# Designing a minibinder against a Pseudomonas DUF7693 protein

The binder covers a mostly helical surface of a DUF7693 domain-containing protein from Pseudomonas. Charged side chains mix there with aromatic and aliphatic ones, and neighboring loops complete the site.

Target sequence: MDSMRAPSSREVYQCLRDVAMGVEPLQVCARPRPDLIEVSSAGWQLSLIIDPEGLAHCASCCNPQGVSSNGDSWQRYGTNPVELLSIWERRQIELLLGLDS

Starting design, a minibinder of 94 residues: SEEDEAGLTEEERRLLAGRQRSYEMARILPEEAFDFYIRLEKMLEMNEEERREVIRELARDFGLSEEEVRRMFEQGEKEYEIAKKFMFAKRARQ

Predicted starting complex, target first:
């Protein structure tokens, strides 16, 4: 199976950028805890961690081929994908999540 | 027509397309070029003093003139502002 590689931080960053720019929609799938929102977009599933300042980081993901990552492979080059977003891009996602600050 | 359904002029559509191509290119950039791209993007969030410092660093690190780096940033800034305008117009129609 050609798509067994773990998703990279850059791939998740690109997914989030597409959402921020309105290229792809974002669906909130669940809010299992106050600090966790599960979302989907373009076949990706992402678990997003929320803190009092807003969107904090992506805790895990599943790509459209069904391969998951909890971010362990996001070491030196693989900064957490939320950290790669600009302030504006992060804020666009926060608005879509219903976070008003 | 002068404006499309999203309210963008032809020039604005060209700038938006430039931003979209930049996003697509970033998906396939080698790691060093991706680092350049991200540092350039972070300048959008900086004041002018901070920008001058980053421009100097990028020029040194990548063997470019400061003028070249500044031009690349300024083109990206134009495209980014149009991308924000597009998103604002899209939300206003909700």
């Amino acid at each position: 199976m050609d798509s067994m590689r773990a998703p990279s931080s850059r791939e998740v960053y690109q997914c989030l950028r597409d959402v921020a720019m309105g290229v792809e929609p974002l669906q909130v799938c669940a809010r299992p805890r106050p600090d966790l929102i599960e979302v989907s977009s373009a076949g990706w599933q992402l678990s997003l961690i929320i803190d009092p300042e807003g969107l904090a980081h992506c805790a895990s993901c599943c790509n459209p081929q069904g391969v998951s990552s909890n971010g362990d492979s996001w070491q030196r080059y693989g900064t957490n994908p939320v950290e790669l977003l600009s302030i504006w891009e992060r804020r666009q996602i926060e608005l879509l999540l219903g976070l008003d600050s | 027509s002068e404006e499309d359904e999203a309210g963008l002029t032809e020039e604005e559509r060209r700038l938006l397309a430039g931003r979209q191509r930049s996003y697509e290119m970033a998906r396939i950039l080698p790691e060093e070029a991706f680092d350049f791209y991200i540092r350039l993007e972070k300048m959008l969030e900086m004041n002018e003093e901070e920008r001058r410092e980053v421009i100097r660093e990028l020029a040194r690190d990548f063997g470019l003139s400061e003028e070249e780096v500044r031009r690349m940033f300024e083109q990206g800034e134009k495209e980014y502002e149009i991308a924000k305008k597009f998103m604002f117009a899209k939300r206003a129609r909700q």

All structures here are modeled, so every effect on binding is a prediction and not a measurement. Each variant is built from and compared with the current lead, initially the starting design, and substitutions are always in the binder.

## Around target R10, D18 and W88

What happens with R to P at position 27?

Prediction: The variant comes out behind. In helix 1, binder R27 forms a salt bridge with target D18, while the proline variant cannot be placed reliably. Proline removes the charge and tends to disrupt helices, and either effect could contribute.

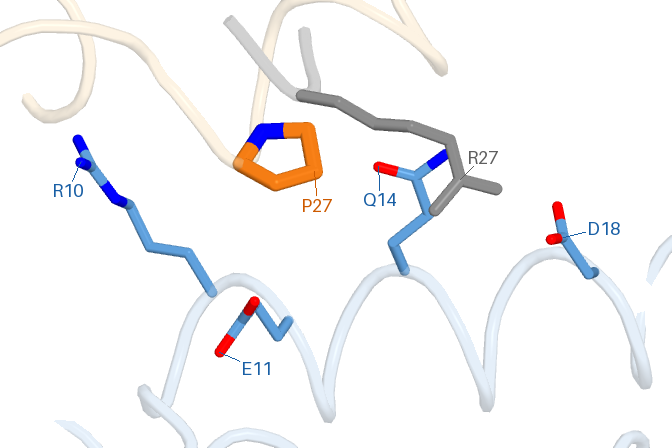
R to P at position 27 near target R10, E11, Q14 and D18, with the old side chain gray, the new one orange and target residues blue. In every panel, a dashed line is a polar contact in that particular model; the text goes by what most predictions agree on, which may be fewer bonds.

How does Y to F at position 80 fare?

Prediction: It falls behind the current lead. Binder Y80, in helix 4, rests against target W88, and with phenylalanine the binding arrangement is uncertain. The ring survives, which suggests that the hydroxyl matters, although this packing contact does not show why.

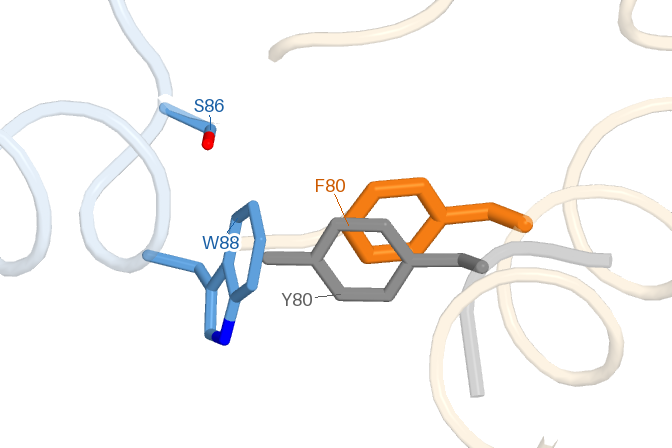
Y to F at position 80, with target S86 and W88.

What follows from F to I at position 34?

Prediction: Isoleucine comes out behind. From helix 2, binder F34 lies against target R10 and Y13. The variant yields no dependable complex, but a smaller, branched side chain probably covers these flat groups less well than a ring.

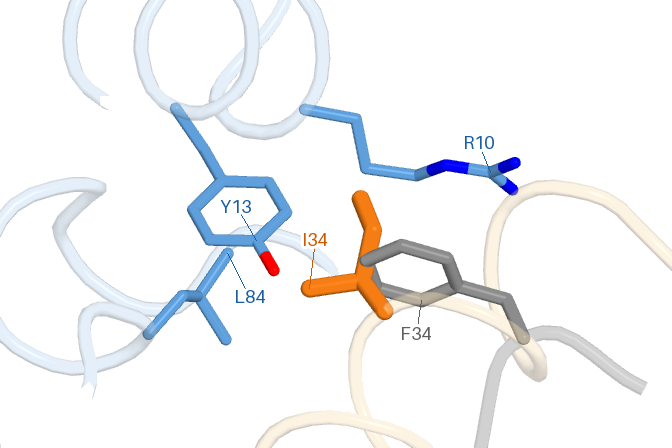
F to I at position 34, overlaid on the earlier design's pose, with target R10, Y13 and L84.

What about P to W at position 30?

Prediction: The variant trails the current lead. Binder P30 sits in a loop and only grazes target R10, and the tryptophan variant's placement is unresolved. So little contact cannot explain the result; proline may instead help shape the loop.

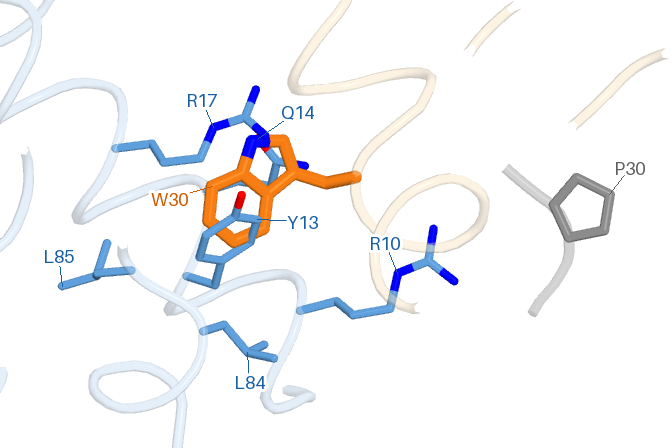
P to W at position 30, overlaid on the earlier design's pose, with target R10, Y13, Q14, R17, L84 and L85.

Where does Y to N at position 23 leave the design?

Prediction: It ends up behind. Binder Y23, in helix 1, packs against target R17 and M21, with a backbone hydrogen bond to R17 and a hydrogen bond to target E89. No trustworthy arrangement emerges for asparagine, which is probably too small to span this patch.

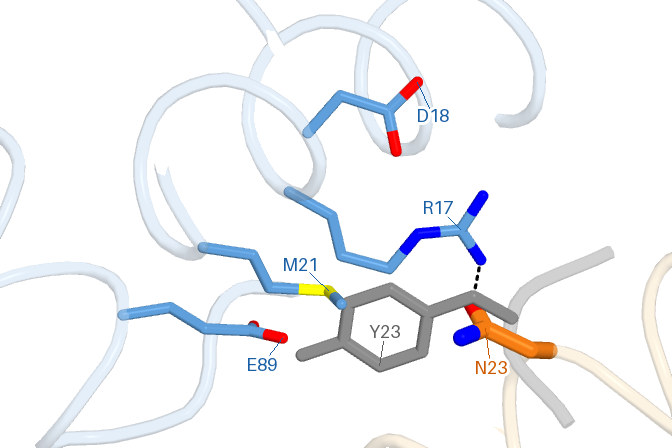
Y to N at position 23, with target R17, D18, M21 and E89.

## The target's stretch from S86 to W88

What is the effect of E to D at position 45?

Prediction: This variant comes out far ahead and becomes the current lead. Both helix 2 residues pack against target S86 and I87 and hydrogen bond to the I87 backbone, so the contacts do not explain the gain. Aspartate may hold its carboxylate more favorably at the start of the target helix, with less flexibility to lose.

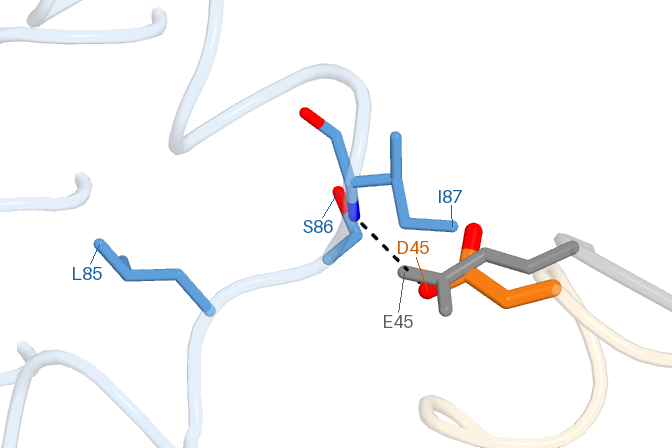
E to D at position 45, with target L85, S86 and I87.

How does K to M at position 84 compare?

Prediction: It lands far behind. Binder K84, in helix 4, leans on target W88, whereas the variant has no clearly defined binding mode. Lysine can offer an aromatic ring both a hydrocarbon stem and a positive charge. Losing that charge may matter in this particular background, but the cause is unclear.

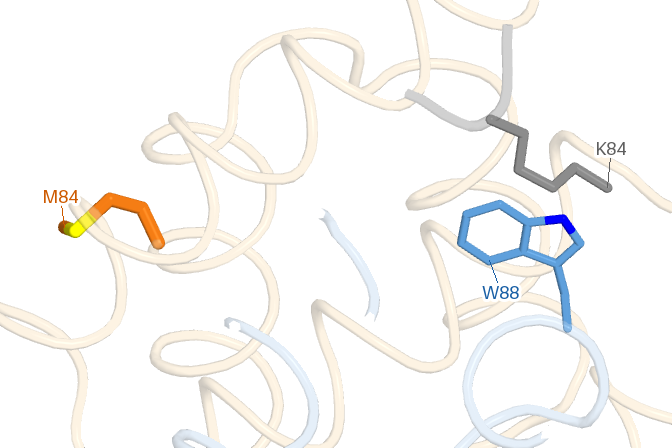
K to M at position 84, overlaid on the earlier design's pose, with target W88.

## The target helix bearing R10 and D18

What does F to D at position 34 do?

Prediction: The design drops far behind the current lead. The binder loses the ring that covers target R10 and Y13, and its placement becomes unreliable. Together with the isoleucine result, this suggests that broad aromatic contact matters more here than a charge complementary to arginine.

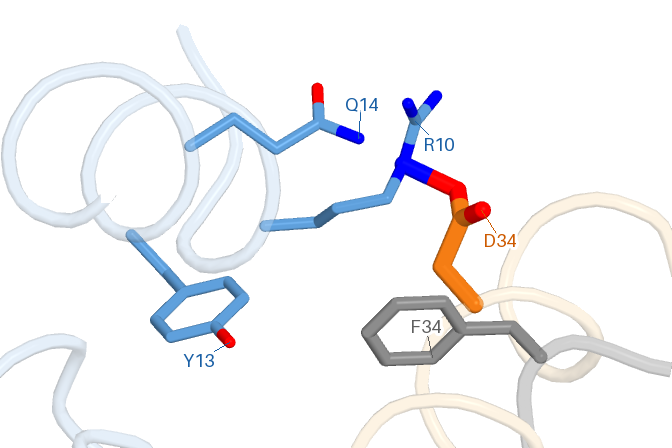
F to D at position 34, with target R10, Y13 and Q14.

And E to D at position 31?

Prediction: The two designs come out about level, so E31 stays. Either acid in helix 2 forms a salt bridge with target R10, apparently tolerating the difference in reach. Binder E41 also gains a salt bridge to target R17, without a net advantage.

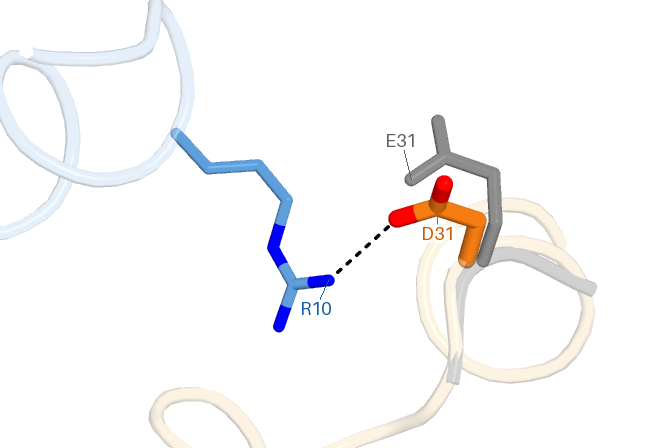
E to D at position 31, with target R10.

What results from R to S at position 27?

Prediction: Serine comes out behind. In the current lead, binder R27 packs against target Q14 and pairs with D18, while serine only brushes target R10 and Q14. Since serine and proline both trail, arginine's reach and charge probably count.

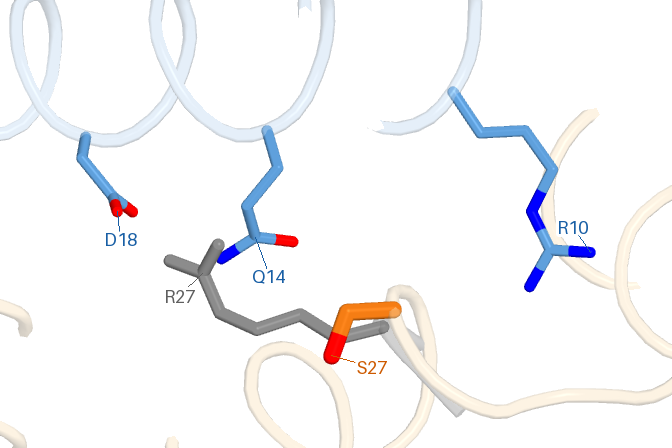
R to S at position 27, with target R10, Q14 and D18.

## Around target W88, M21 and Y77

How does the design respond to F to E at position 88?

Prediction: It moves ahead, and the substitution is carried forward. Binder F88, in helix 4, has no persistent target contact, but glutamate packs against target W88 and hydrogen bonds to it, plausibly through the indole NH. Elsewhere, binder R91 gains a hydrogen bond to the backbone of target A20, while binder K42 loses its bond to the backbone of target L85.

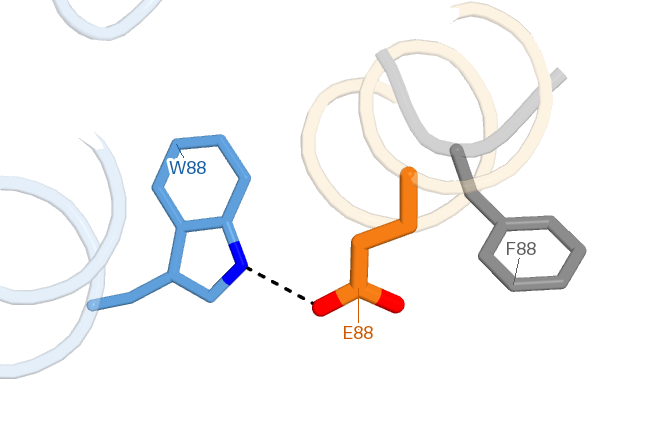
F to E at binder position 88, with target W88.

What happens with Y to R at position 80?

Prediction: Arginine puts the design far behind. Binder Y80 now hydrogen bonds to target S86, whereas arginine finds no lasting partner. Binder Y23 also loses its packing against target M21, and new hydrogen bonds from Y23 to target D18 and from binder K42 to the target L85 backbone do not compensate. With phenylalanine also behind, the site seems to favor ring and hydroxyl together.

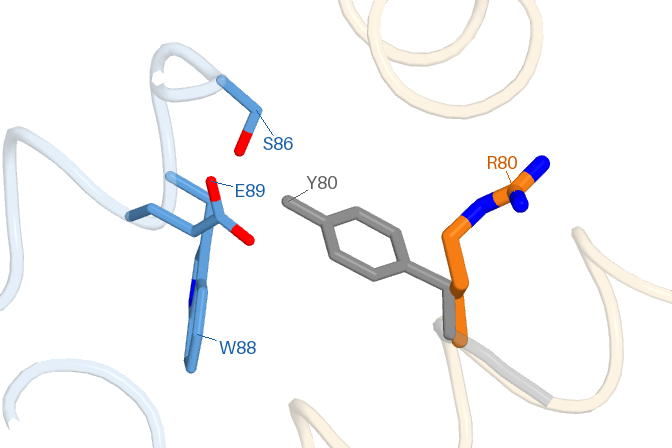
Y to R at position 80, with target S86, W88 and E89.

What comes of combining R to F at position 19, D to T at position 35 and M to L at position 87?

Prediction: The combination comes out ahead and becomes the current lead. In helix 1, position 19 trades a salt bridge with target E89 for packing against target M21. In helix 2, T35 packs against and hydrogen bonds to target Y77, where aspartate has no stable contact. In helix 4, L87 retains methionine's contacts with target M21 and W88 but not G22.

Binder Y23 also gains hydrogen bonds to target D18 and to the backbone of R17 and D18. Better nonpolar coverage of target M21 and Y77 may help, but no single substitution can take the credit.

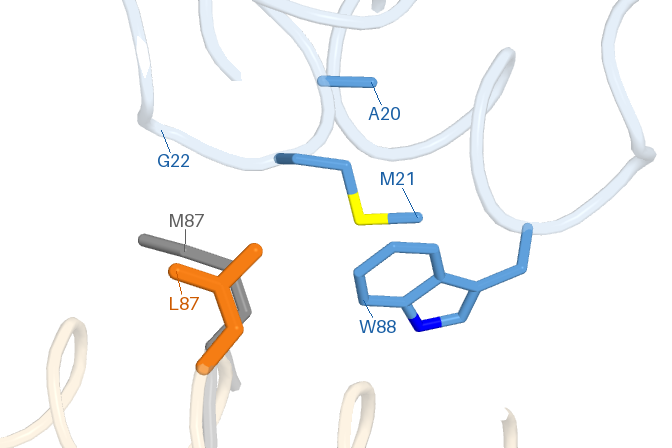
M to L at position 87, with target A20, M21, G22 and W88.

## Around target R10, Y13 and R17

How does E to H at position 41 fare?

Prediction: It runs about even with the current lead and is not kept. Binder E41, in helix 2, hydrogen bonds to target Y13 and forms a salt bridge with R17, but lies near the like charge of target E89. Histidine instead hydrogen bonds to E89, so relief from repulsion may offset the lost bonds. Binder R27 and K42 gain packing against target Q14 and L84, respectively, while binder F34 loses it against target Y77.

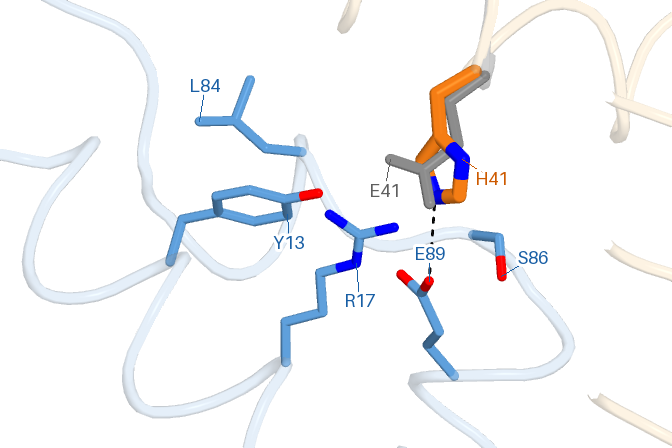
E to H at position 41, with target Y13, R17, L84, S86 and E89.

What is the effect of I to W at position 28?

Prediction: Neither design pulls ahead, and I28 remains. Both residues, at the end of helix 1, only skim target R10, so the added bulk seems to go unused. Binder A26 loses a backbone hydrogen bond to target Q14, and binder F34 loses packing against target Y77, at no evident cost.

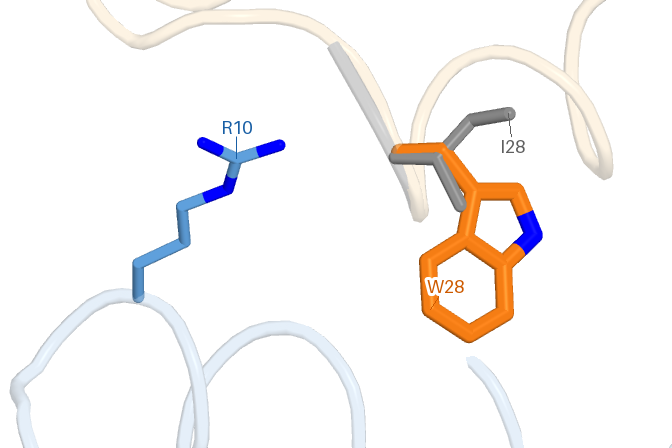
I to W at position 28, with target R10.

What about I to Y at position 28, I to L at position 38 and K to M at position 84 together?

Prediction: The variant comes out roughly level, and the current lead stands. Position 28 still hardly reaches target R10, position 38 in helix 2 still packs against target Y13 and L84, and position 84 still meets target W88. Binder Y23 gains a hydrogen bond to target Q14, and binder Y80 gains packing against target W88. Meanwhile, binder A26 loses its backbone bond to target Q14, and binder Y37 loses its hydrogen bond and packing with target R17.

Methionine at position 84 falls far behind alone in an earlier lead, so its effect apparently depends on the surrounding sequence.

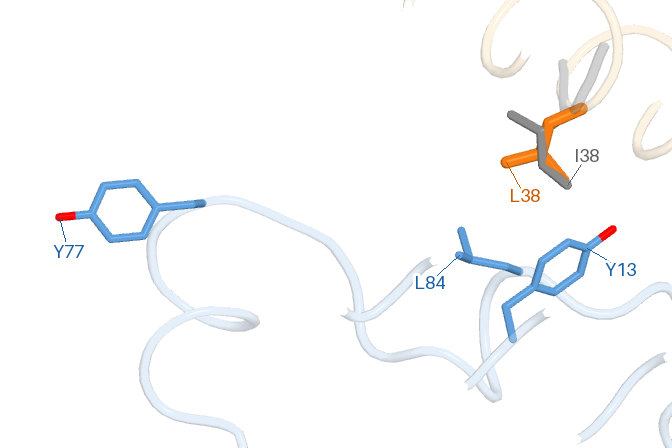
I to L at position 38, with target Y13, Y77 and L84.

## The whole interface

The best design comes out far ahead of the start in the prediction, with a confidently modeled interface. It carries R to F at position 19, D to T at position 35, E to D at position 45, M to L at position 87 and F to E at position 88.

Final sequence: SEEDEAGLTEEERRLLAGFQRSYEMARILPEEAFTFYIRLEKMLDMNEEERREVIRELARDFGLSEEEVRRMFEQGEKEYEIAKKFLEAKRARQ

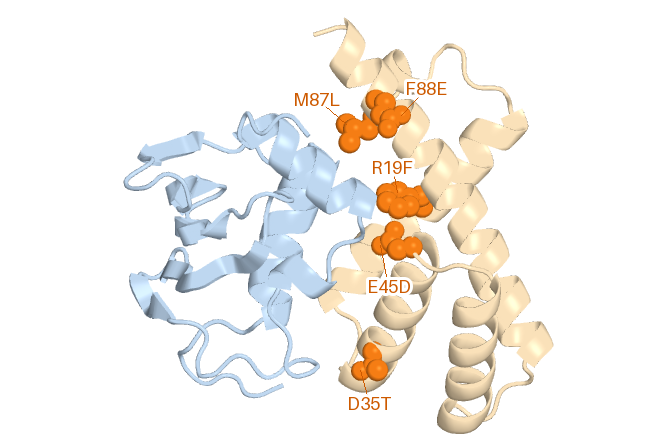
The final complex, with the target pale blue, the binder pale orange and side chains that differ from the start as orange spheres.

Along the target surface from R10 to M21, the predictions favor tyrosine at binder position 23, arginine at 27 and phenylalanine at 34, with proline in the loop at 30. Around target S86 to W88, they favor a short acid at binder position 45, tyrosine at 80 and a hydrogen-bonding glutamate at 88. Binder F19, T35 and L87 are favored as a set, covering target M21, Y77 and W88.

Binder positions 28, 31 and 41 tolerate the alternatives tried, as does 38 within a combination, while lysine is the safer choice at 84. The predictions argue against shrinking the aromatics at 23 and 34, removing the long cation at 27, putting tryptophan at 30, or giving up tyrosine at 80.